Designing a minibinder against a DUF4340 domain-containing protein

A binder for this site has to satisfy several kinds of chemistry at once. The target, a DUF4340 domain-containing protein from Eubacteriales, presents a strand whose backbone needs hydrogen-bond partners, a helical stretch rich in nonpolar side chains, and a loop that mixes charged and nonpolar groups. Covering such a surface means excluding water without leaving polar atoms unpaired. All structures and effects described here come from computer prediction, not measurement.

Target sequence: MGQSKLLYQITGAEYEALMAASYDALRHQEVLPAALEDISQVDVTLEGETCTLTAADGADGPAFAYQGETLENTDFQSALQALTAVSFTDEAPTGKEEITLTLHLEGEGSPSVQIALYRFDGENCLATLDGKPLCLVDRSAAVALIEAVHAIVLN

Starting binder, 63 residues: GEKLYDLVIKYDKKGNIYVYFKDEEKNEKFYKKFGKLFSKYFYFSKRARSFARNILKIIKENQ

In silico complex, binder last:
């Protein structure tokens, strides 16, 4: 449905349950703040090198291109979409920056958003959004993203 | 019976989402506690949809 208005009738007890929820229970858990179709370009900084992925039309929907060639392998977009918060935090990054993604978005002024992942501990990386601490993500999810980038740029 | 309160979730064609209670007092309390989630994280439609989903999940789990 394109445009809709849904009315839910809830009890006082249901309202109180909602009001008892934590901030973290209501926040979205996906690190990626936009849908793939709203992203025109991703600049990836990894190991001091920056590469550019541009929006393209794939066989099964939104895709990316590298150096003018549409990528048939979707591991990068899957890994990007799979980044999810295991917990939210205000802790400043103190570890090594592992990867930085600059997302260029459709819209007036060509807005951008920067996601960076830092080493945190053996289980997690710390994610920032526009330089501000956001959340911890599984280290395995960060590794999958990095490996997907390596597969693109090293072949 | 027990008084019921109307929660409205409205989606427009651009993916913008509006979440509010028709009861003014309940809506004001809701936004006093959670309003910063809207202003800080509602920049993009995906965040707004996740917020609506999480609200409905909490309500459904307490029925």
């Amino acid at each position: 449905m394109g445009q809709s208005k849904l009315l839910y009738q809830i009890t006082g007890a249901e309202y109180e349950a909602l009001m008892a929820a934590s901030y973290d229970a209501l926040r979205h858990q996906e690190v990626l703040p936009a849908a793939l179709e709203d992203i025109s370009q991703v600049d990836v900084t990894l190991e001091g090198e920056t590469c550019t992925l541009t929006a393209a039309d794939g066989a099964d929907g939104p895709a990316f291109a590298y150096q003018g060639e549409t990528l048939e392998n979707t591991d990068f977009q899957s890994a990007l979409q799979a980044l999810t918060a295991v917990s939210f935090t205000d802790e400043a990054p103190t570890g090594k920056e592992e990867i930085t993604l600059t997302l260029h978005l459709e819209g007036e002024g060509s807005p951008s958003v920067q996601i960076a992942l830092y080493r945190f501990d053996g289980e997690n990386c710390l994610a920032t959004l526009d330089g501000k601490p956001l959340c911890l993500v599984d280290r395995s999810a960060a590794v999958a993203l990095i490996e997907a980038v390596h597969a693109i740029v090293l072949n | 019976g027990e008084k019921l309160y109307d929660l409205v979730i409205k989606y427009d064609k651009k993916g913008n989402i509006y979440v509010y209670f028709k009861d003014e007092e309940k809506n004001e309390k809701f936004y006093k506690k959670f309003g910063k989630l809207f202003s800080k994280y509602f920049y993009f439609s995906k965040r707004a949809r996740s917020f609506a989903r999480n609200i409905l999940k909490i309500i459904k789990e307490n029925q």

In the starting model, the binder's first strand pairs with target residues S4 to I10. Its second strand and two helices gather around target Y15, L18, M19 and L26, and the second helix also reaches the target loop from H28 to A34. Each round mutates the parent, meaning the best design so far, and is compared with it.

Round 1. K29W with F30W is predicted to bind much more weakly, and the parent stays. In the binder's first helix, F30 rests against target L18 and M19, while K29 only grazes target Y15 and M19. The variant cannot be placed on the target with confidence, so its contacts are unknown. Two bulky indole rings side by side may be more than this surface can accommodate.

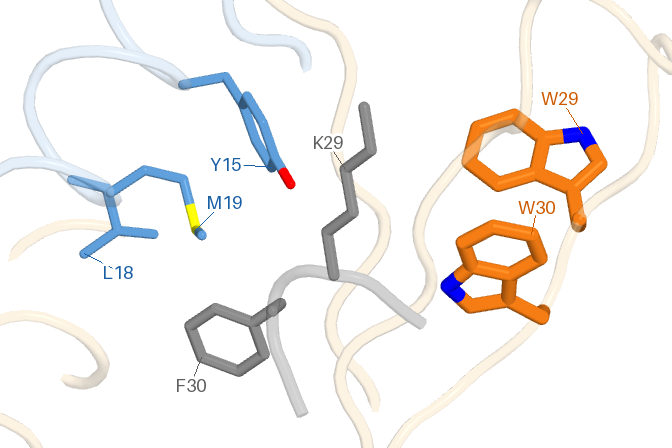
K29W and F30W, laid onto the parent's pose near target Y15, L18 and M19, with old side chains gray, new ones orange and target residues blue. The close-ups each come from a single predicted structure, whose polar contacts are dashed; the text goes by what most predictions agree on, which may be fewer bonds.

Round 2. Y5F with V8I leaves predicted affinity about the same, and neither is kept. Both lie on the binder's first strand. F5 retains the backbone hydrogen bond to target I10 and the contacts with T11 and G12, suggesting that the tyrosine hydroxyl is dispensable. I8 reaches target L7 as well as K5, to no evident benefit.

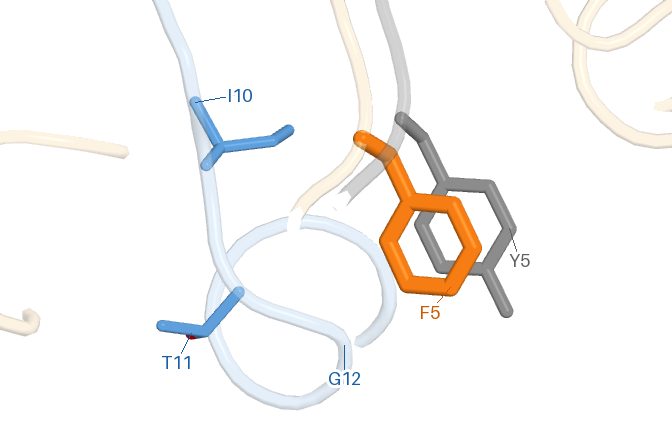
Y5F beside target I10, T11 and G12.

Round 3. F34Y with R47M is expected to enhance affinity, and this variant becomes the parent. In the first helix, F34 lay against target M19 and L26. Y34 touches Y23 and L26 and hydrogen-bonds to the target backbone at L18 and A21, a plausible use for a hydroxyl added to a ring. In the second helix, M47 keeps arginine's contact with target H28 and adds P33, which suits a nonpolar chain. Meanwhile target E30 trades its bonds to binder S50 and R53 for a salt bridge with K46. Either mutation could supply the gain.

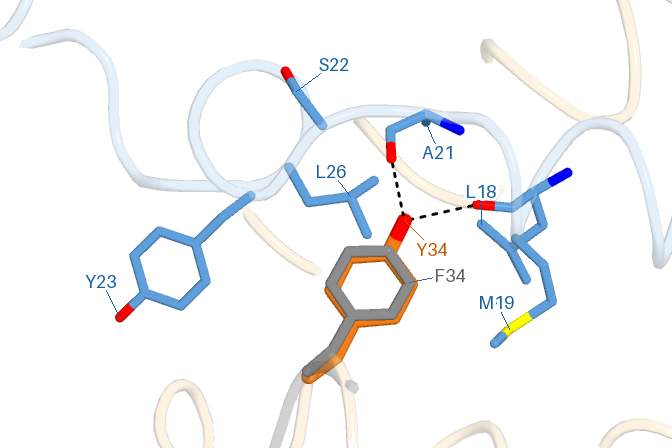
F34Y among target L18, M19, A21, Y23 and L26.

Round 4. Y11V with F30S is expected to reduce affinity sharply and is discarded. Y11, on the first strand, touches target M1 and makes a backbone hydrogen bond with S4, whereas V11 hardly reaches S4. S30 gives up the ring's packing against target L18 and M19, and binder K26 and L37 lose interactions too. Shrinking two aromatic residues probably weakens both the strand pairing and the nonpolar cover.

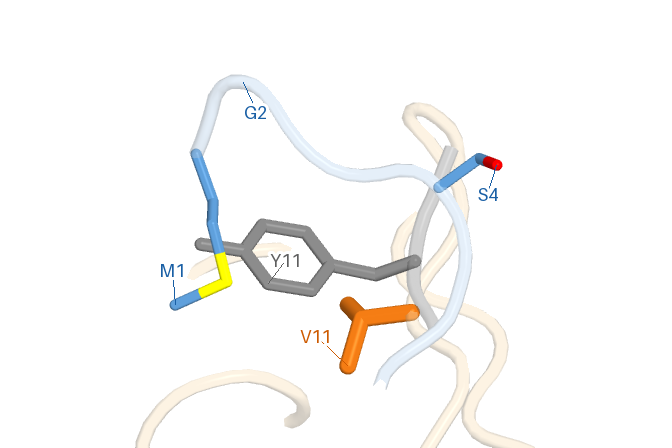
Y11V near target M1, G2 and S4.

Round 5. The variant with V8F and M47N is predicted to bind more weakly, so the parent stands. F8 adds a contact with target L7, as isoleucine did without effect. The shorter, polar N47 still touches target H28 but loses P33, and the salt bridge from binder K46 to target E30 disappears. These losses make position 47 the likelier cause.

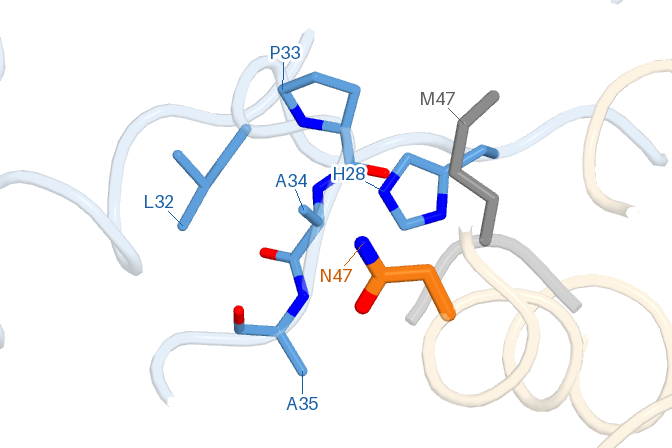
M47N beside target H28 and P33.

Round 6. V8R with L37R has little effect on predicted affinity and is not adopted. R8 leans on target L7 in place of K5. In the first helix, L37 touches target Y23, L26 and R27, while R37 keeps only Y23. The contacts do not explain why that loss costs so little.

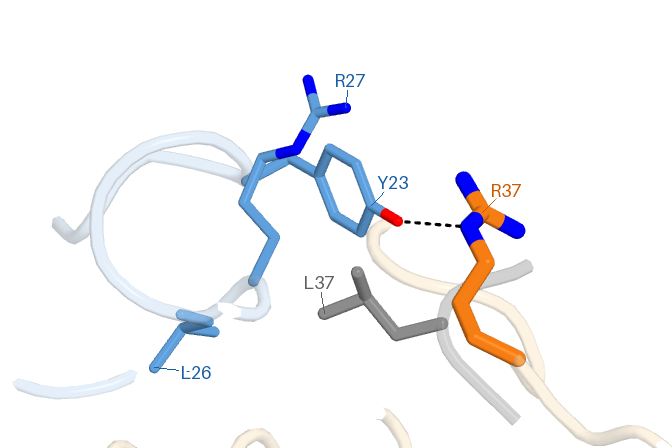
L37R near target Y23, L26 and R27.

Round 7. With Y43F and N62Q, predicted binding is essentially unchanged, as is the parent. Y43, in a binder loop, hydrogen-bonds to the backbone of target E108 and touches P111; F43 has no lasting contact. Near the end of the second helix, the longer Q62 adds target E14 to its contact with A17. Both changes may be minor, or they may cancel.

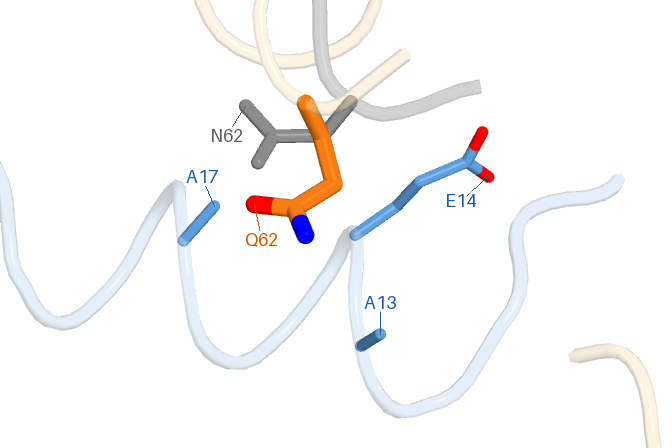
N62Q beside target E14 and A17.

Round 8. K29F with S50V is expected to reduce affinity and is set aside. F29 skims target Y15 and M19, just as lysine does. In the second helix, V50 still touches target H28 but cannot make serine's hydrogen bond to it, and nearby binder N54 loses its bond to the backbone of target R27. This part of the loop seems to prefer polar partners, although F29 may share the blame.

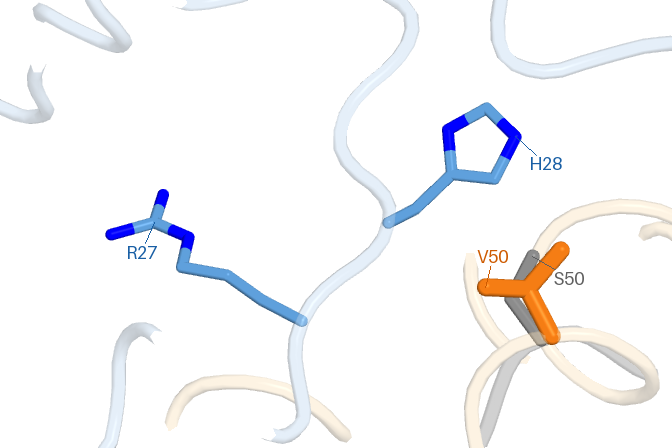
S50V beside target R27 and H28.

Round 9. Weaker binding is predicted for I9A with K13G, and both are dropped. On the first strand, A9 preserves the backbone hydrogen bond to target L6 but loses isoleucine's packing against Y8. In the following loop, G13 gives up lysine's contact with target G2. Backbone pairing may need side-chain packing to support it, though the added flexibility of glycine could also matter.

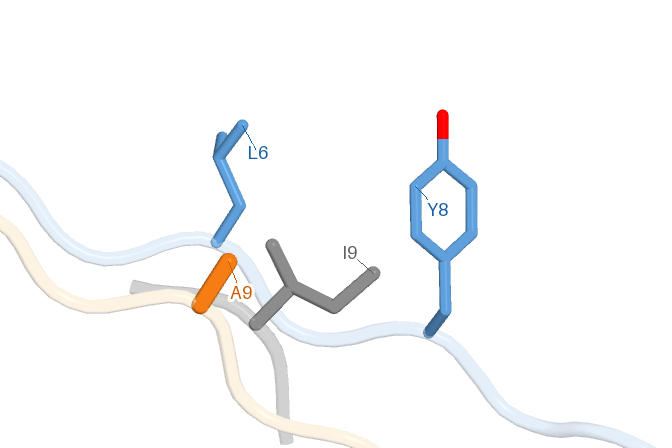
I9A opposite target L6 and Y8.

Round 10. D6V with Y11W is predicted to bind about as tightly as the parent, which is retained. V6 stays against target L7 but loses aspartate's hydrogen bond to Q9. W11 keeps the backbone bond to target S4 and lays its ring against S4 and L6 instead of M1. Unlike valine, a second large aromatic appears able to hold this end of the strand.

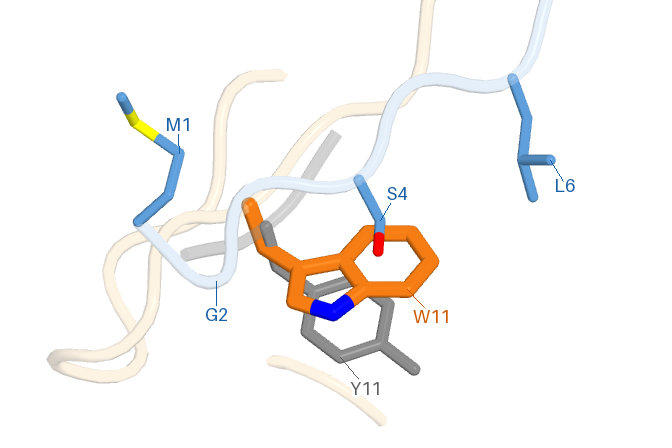
Y11W near target M1, S4 and L6.

Round 11. F21W with L56M brings no clear change in expected affinity and is not carried forward. On the second strand, W21 touches the same target residues as phenylalanine: I10, Y15 and L18. In the second helix, M56 takes over leucine's contact with target Y8. Both swaps preserve largely nonpolar character, which probably explains the tolerance.

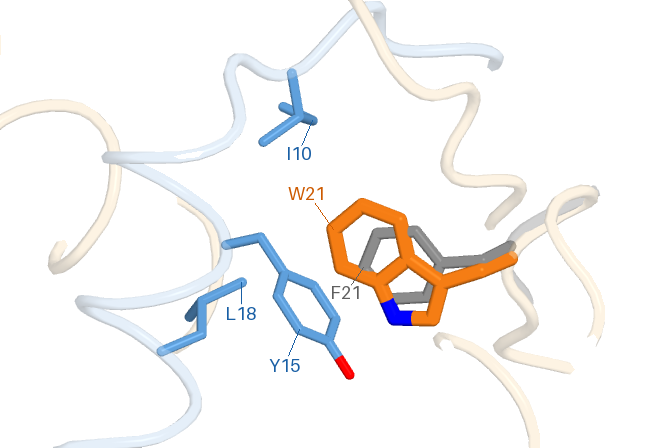
F21W against target I10, Y15 and L18.

Round 12. L4V with F30Y is predicted to bind far more weakly and is rejected. V4, just before the first strand, keeps target Q9 but loses T11. Y30 still lies against target L18 and M19, yet binder K36 and L37, on the same helix, lose contacts with target Y23 and L26. The hydroxyl may fit poorly here and disturb the helix. Tryptophan, serine and tyrosine at position 30 have each accompanied a large predicted loss, which points to a close fit for phenylalanine, although none is tested alone.

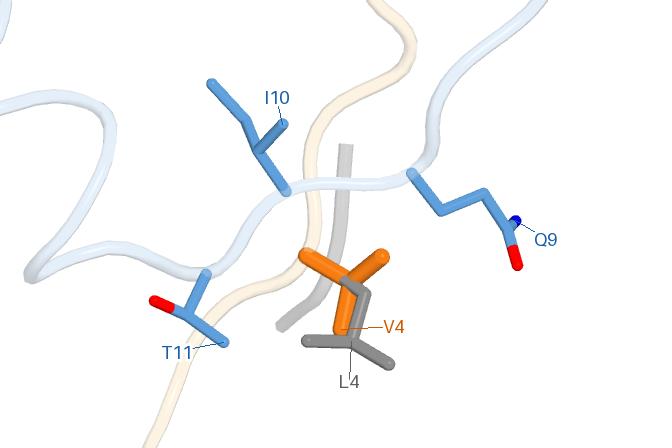
L4V near target Q9, I10 and T11.

Round 13. Predicted affinity holds roughly steady with E2A and L4Q, and the parent is unchanged. A2 nearly loses glutamate's contact with target T11, and Q4 gives up leucine's packing on Q9 and T11. The binder's N-terminal loop therefore seems to contribute little, strengthening the suspicion that F30Y caused the previous round's loss.

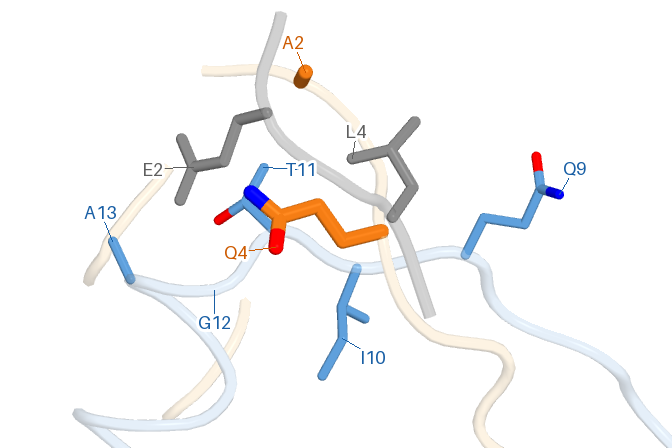
E2A and L4Q near target Q9, I10 and T11.

Round 14. F44E with M47S is expected to reduce affinity, so neither stays. In the parent's second helix, F44 covers target P33, L105 and V113, and M47 touches H28 and P33. Neither replacement holds a steady contact, and target E30 switches its salt bridge from binder K46 to R53. A charged and a small polar side chain are probably poor substitutes on this mostly nonpolar patch.

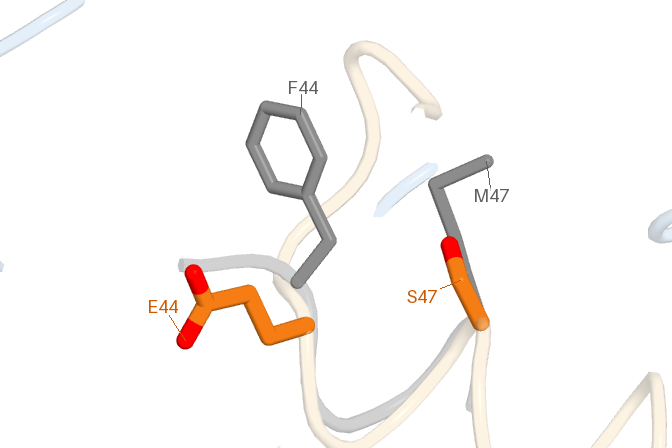
F44E and M47S, with the old binder laid onto the new pose and no target residue close enough to be drawn.

Round 15. F38I with K46L is predicted to bind more tightly and becomes the new parent. Position 38, in the first helix, has no consistent target contact before or after. In the second helix, L46 forfeits lysine's salt bridge with target E30 but keeps H28 and A34 and adds P33. An exposed salt bridge competes with water, so nonpolar packing may be worth more here. An indirect effect of I38 remains possible.

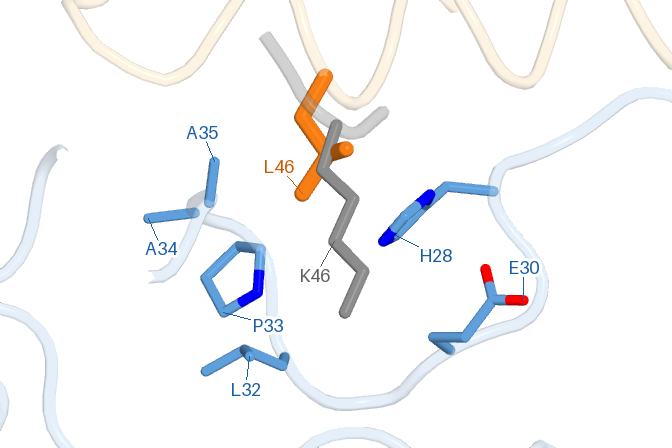
K46L among target H28, E30, P33 and A34.

Round 16. K10E with A48S is expected to enhance affinity, and the parent now takes on both. On the first strand, K10 only brushes target Q3, S4 and K5. E10 lies against K5 and forms a salt bridge with it, replacing like charges with opposite ones, while neighboring binder Y11 gains contact with target L6. Position 48, in the second helix, stays clear of the target. The charge reversal is the more apparent explanation, though it is not isolated.

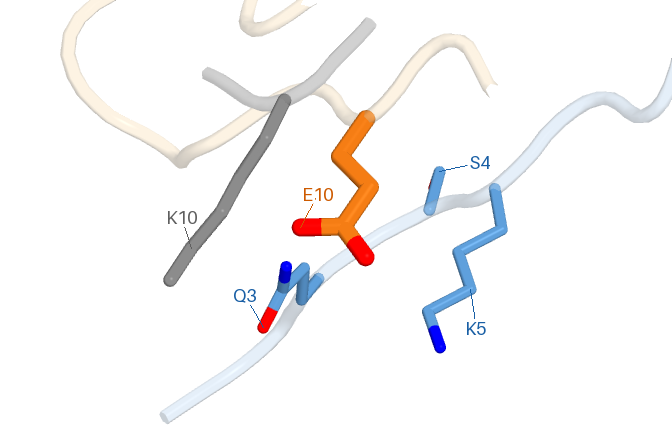
K10E beside target Q3, S4 and K5.

Round 17. L4W with K26W is predicted to bind more weakly and is not kept. W4 adds target I10 to its contacts with Q9 and T11. In the first helix, W26 keeps its packing and backbone hydrogen bond with target Y15 and also reaches I10 and G12. Binder Y5 loses target T11, but the contacts mostly grow and do not account for the result. Touching more of the target does not guarantee a better fit.

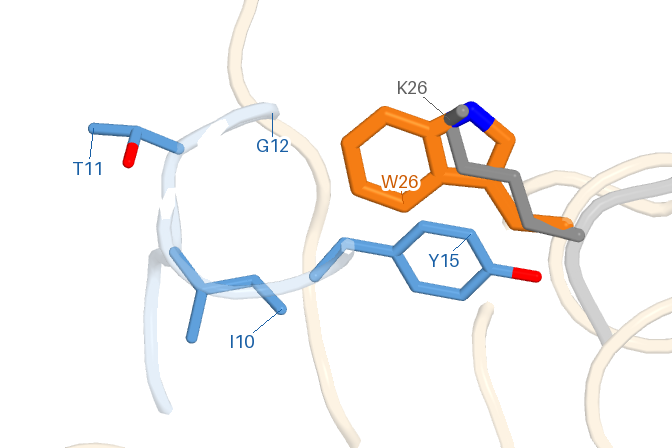
K26W near target I10, G12 and Y15.

Round 18. A large drop in affinity is predicted for I9W with F21Y, leaving the parent in place. W9 keeps the backbone bond to target L6 but, like alanine, loses Y8. Y21 retains target Y15 and loses I10, while binder K26, K33 and K36 all lose interactions. Since tryptophan is tolerated at 21, size alone is an unlikely problem there. A poorly placed hydroxyl, excess bulk at 9, or both may be responsible.

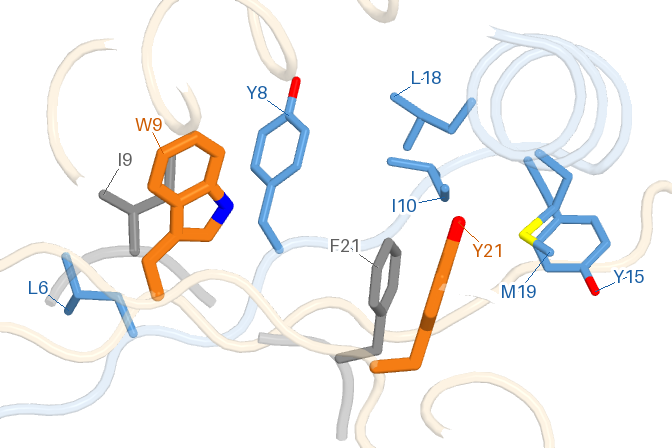
I9W and F21Y near target L6, Y8, I10 and Y15.

The best design comes from round 16 and carries K10E, F34Y, F38I, K46L, R47M and A48S. It is predicted to bind much more tightly than the starting binder, with a confidently modelled interface.

Final binder: GEKLYDLVIEYDKKGNIYVYFKDEEKNEKFYKKYGKLISKYFYFSLMSRSFARNILKIIKENQ

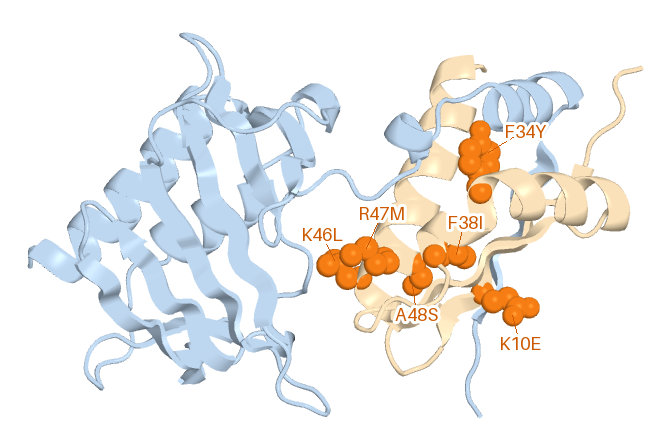
The whole final complex, with the target pale blue, the binder pale orange and side chains that differ from the start shown as orange spheres.

Because mutations come in pairs, preferences at single positions are inferences. Along the target strand, the predictions favor backbone pairing through binder positions 5, 7, 9 and 11, supported by isoleucine at 9 against target Y8, an acidic residue at 10 facing target K5, and a large aromatic at 11. Binder positions 2 and 8 appear permissive.

Over the target's helical stretch, the predictions favor phenylalanine at binder position 30 against target L18 and M19, phenylalanine or tryptophan at 21, and tyrosine at 34, where a hydroxyl can find backbone partners. At the target loop, they favor leucine at 46 and methionine at 47 near H28 and P33, with binder S50 and N54 supplying hydrogen bonds and R53 pairing with target E30.

The changes to avoid, on these predictions, are replacing F30, making position 9 much smaller or larger, putting short polar residues at 47, removing the hydroxyl at 50, and adding bulk or hydroxyls where the target offers no suitable space or partner.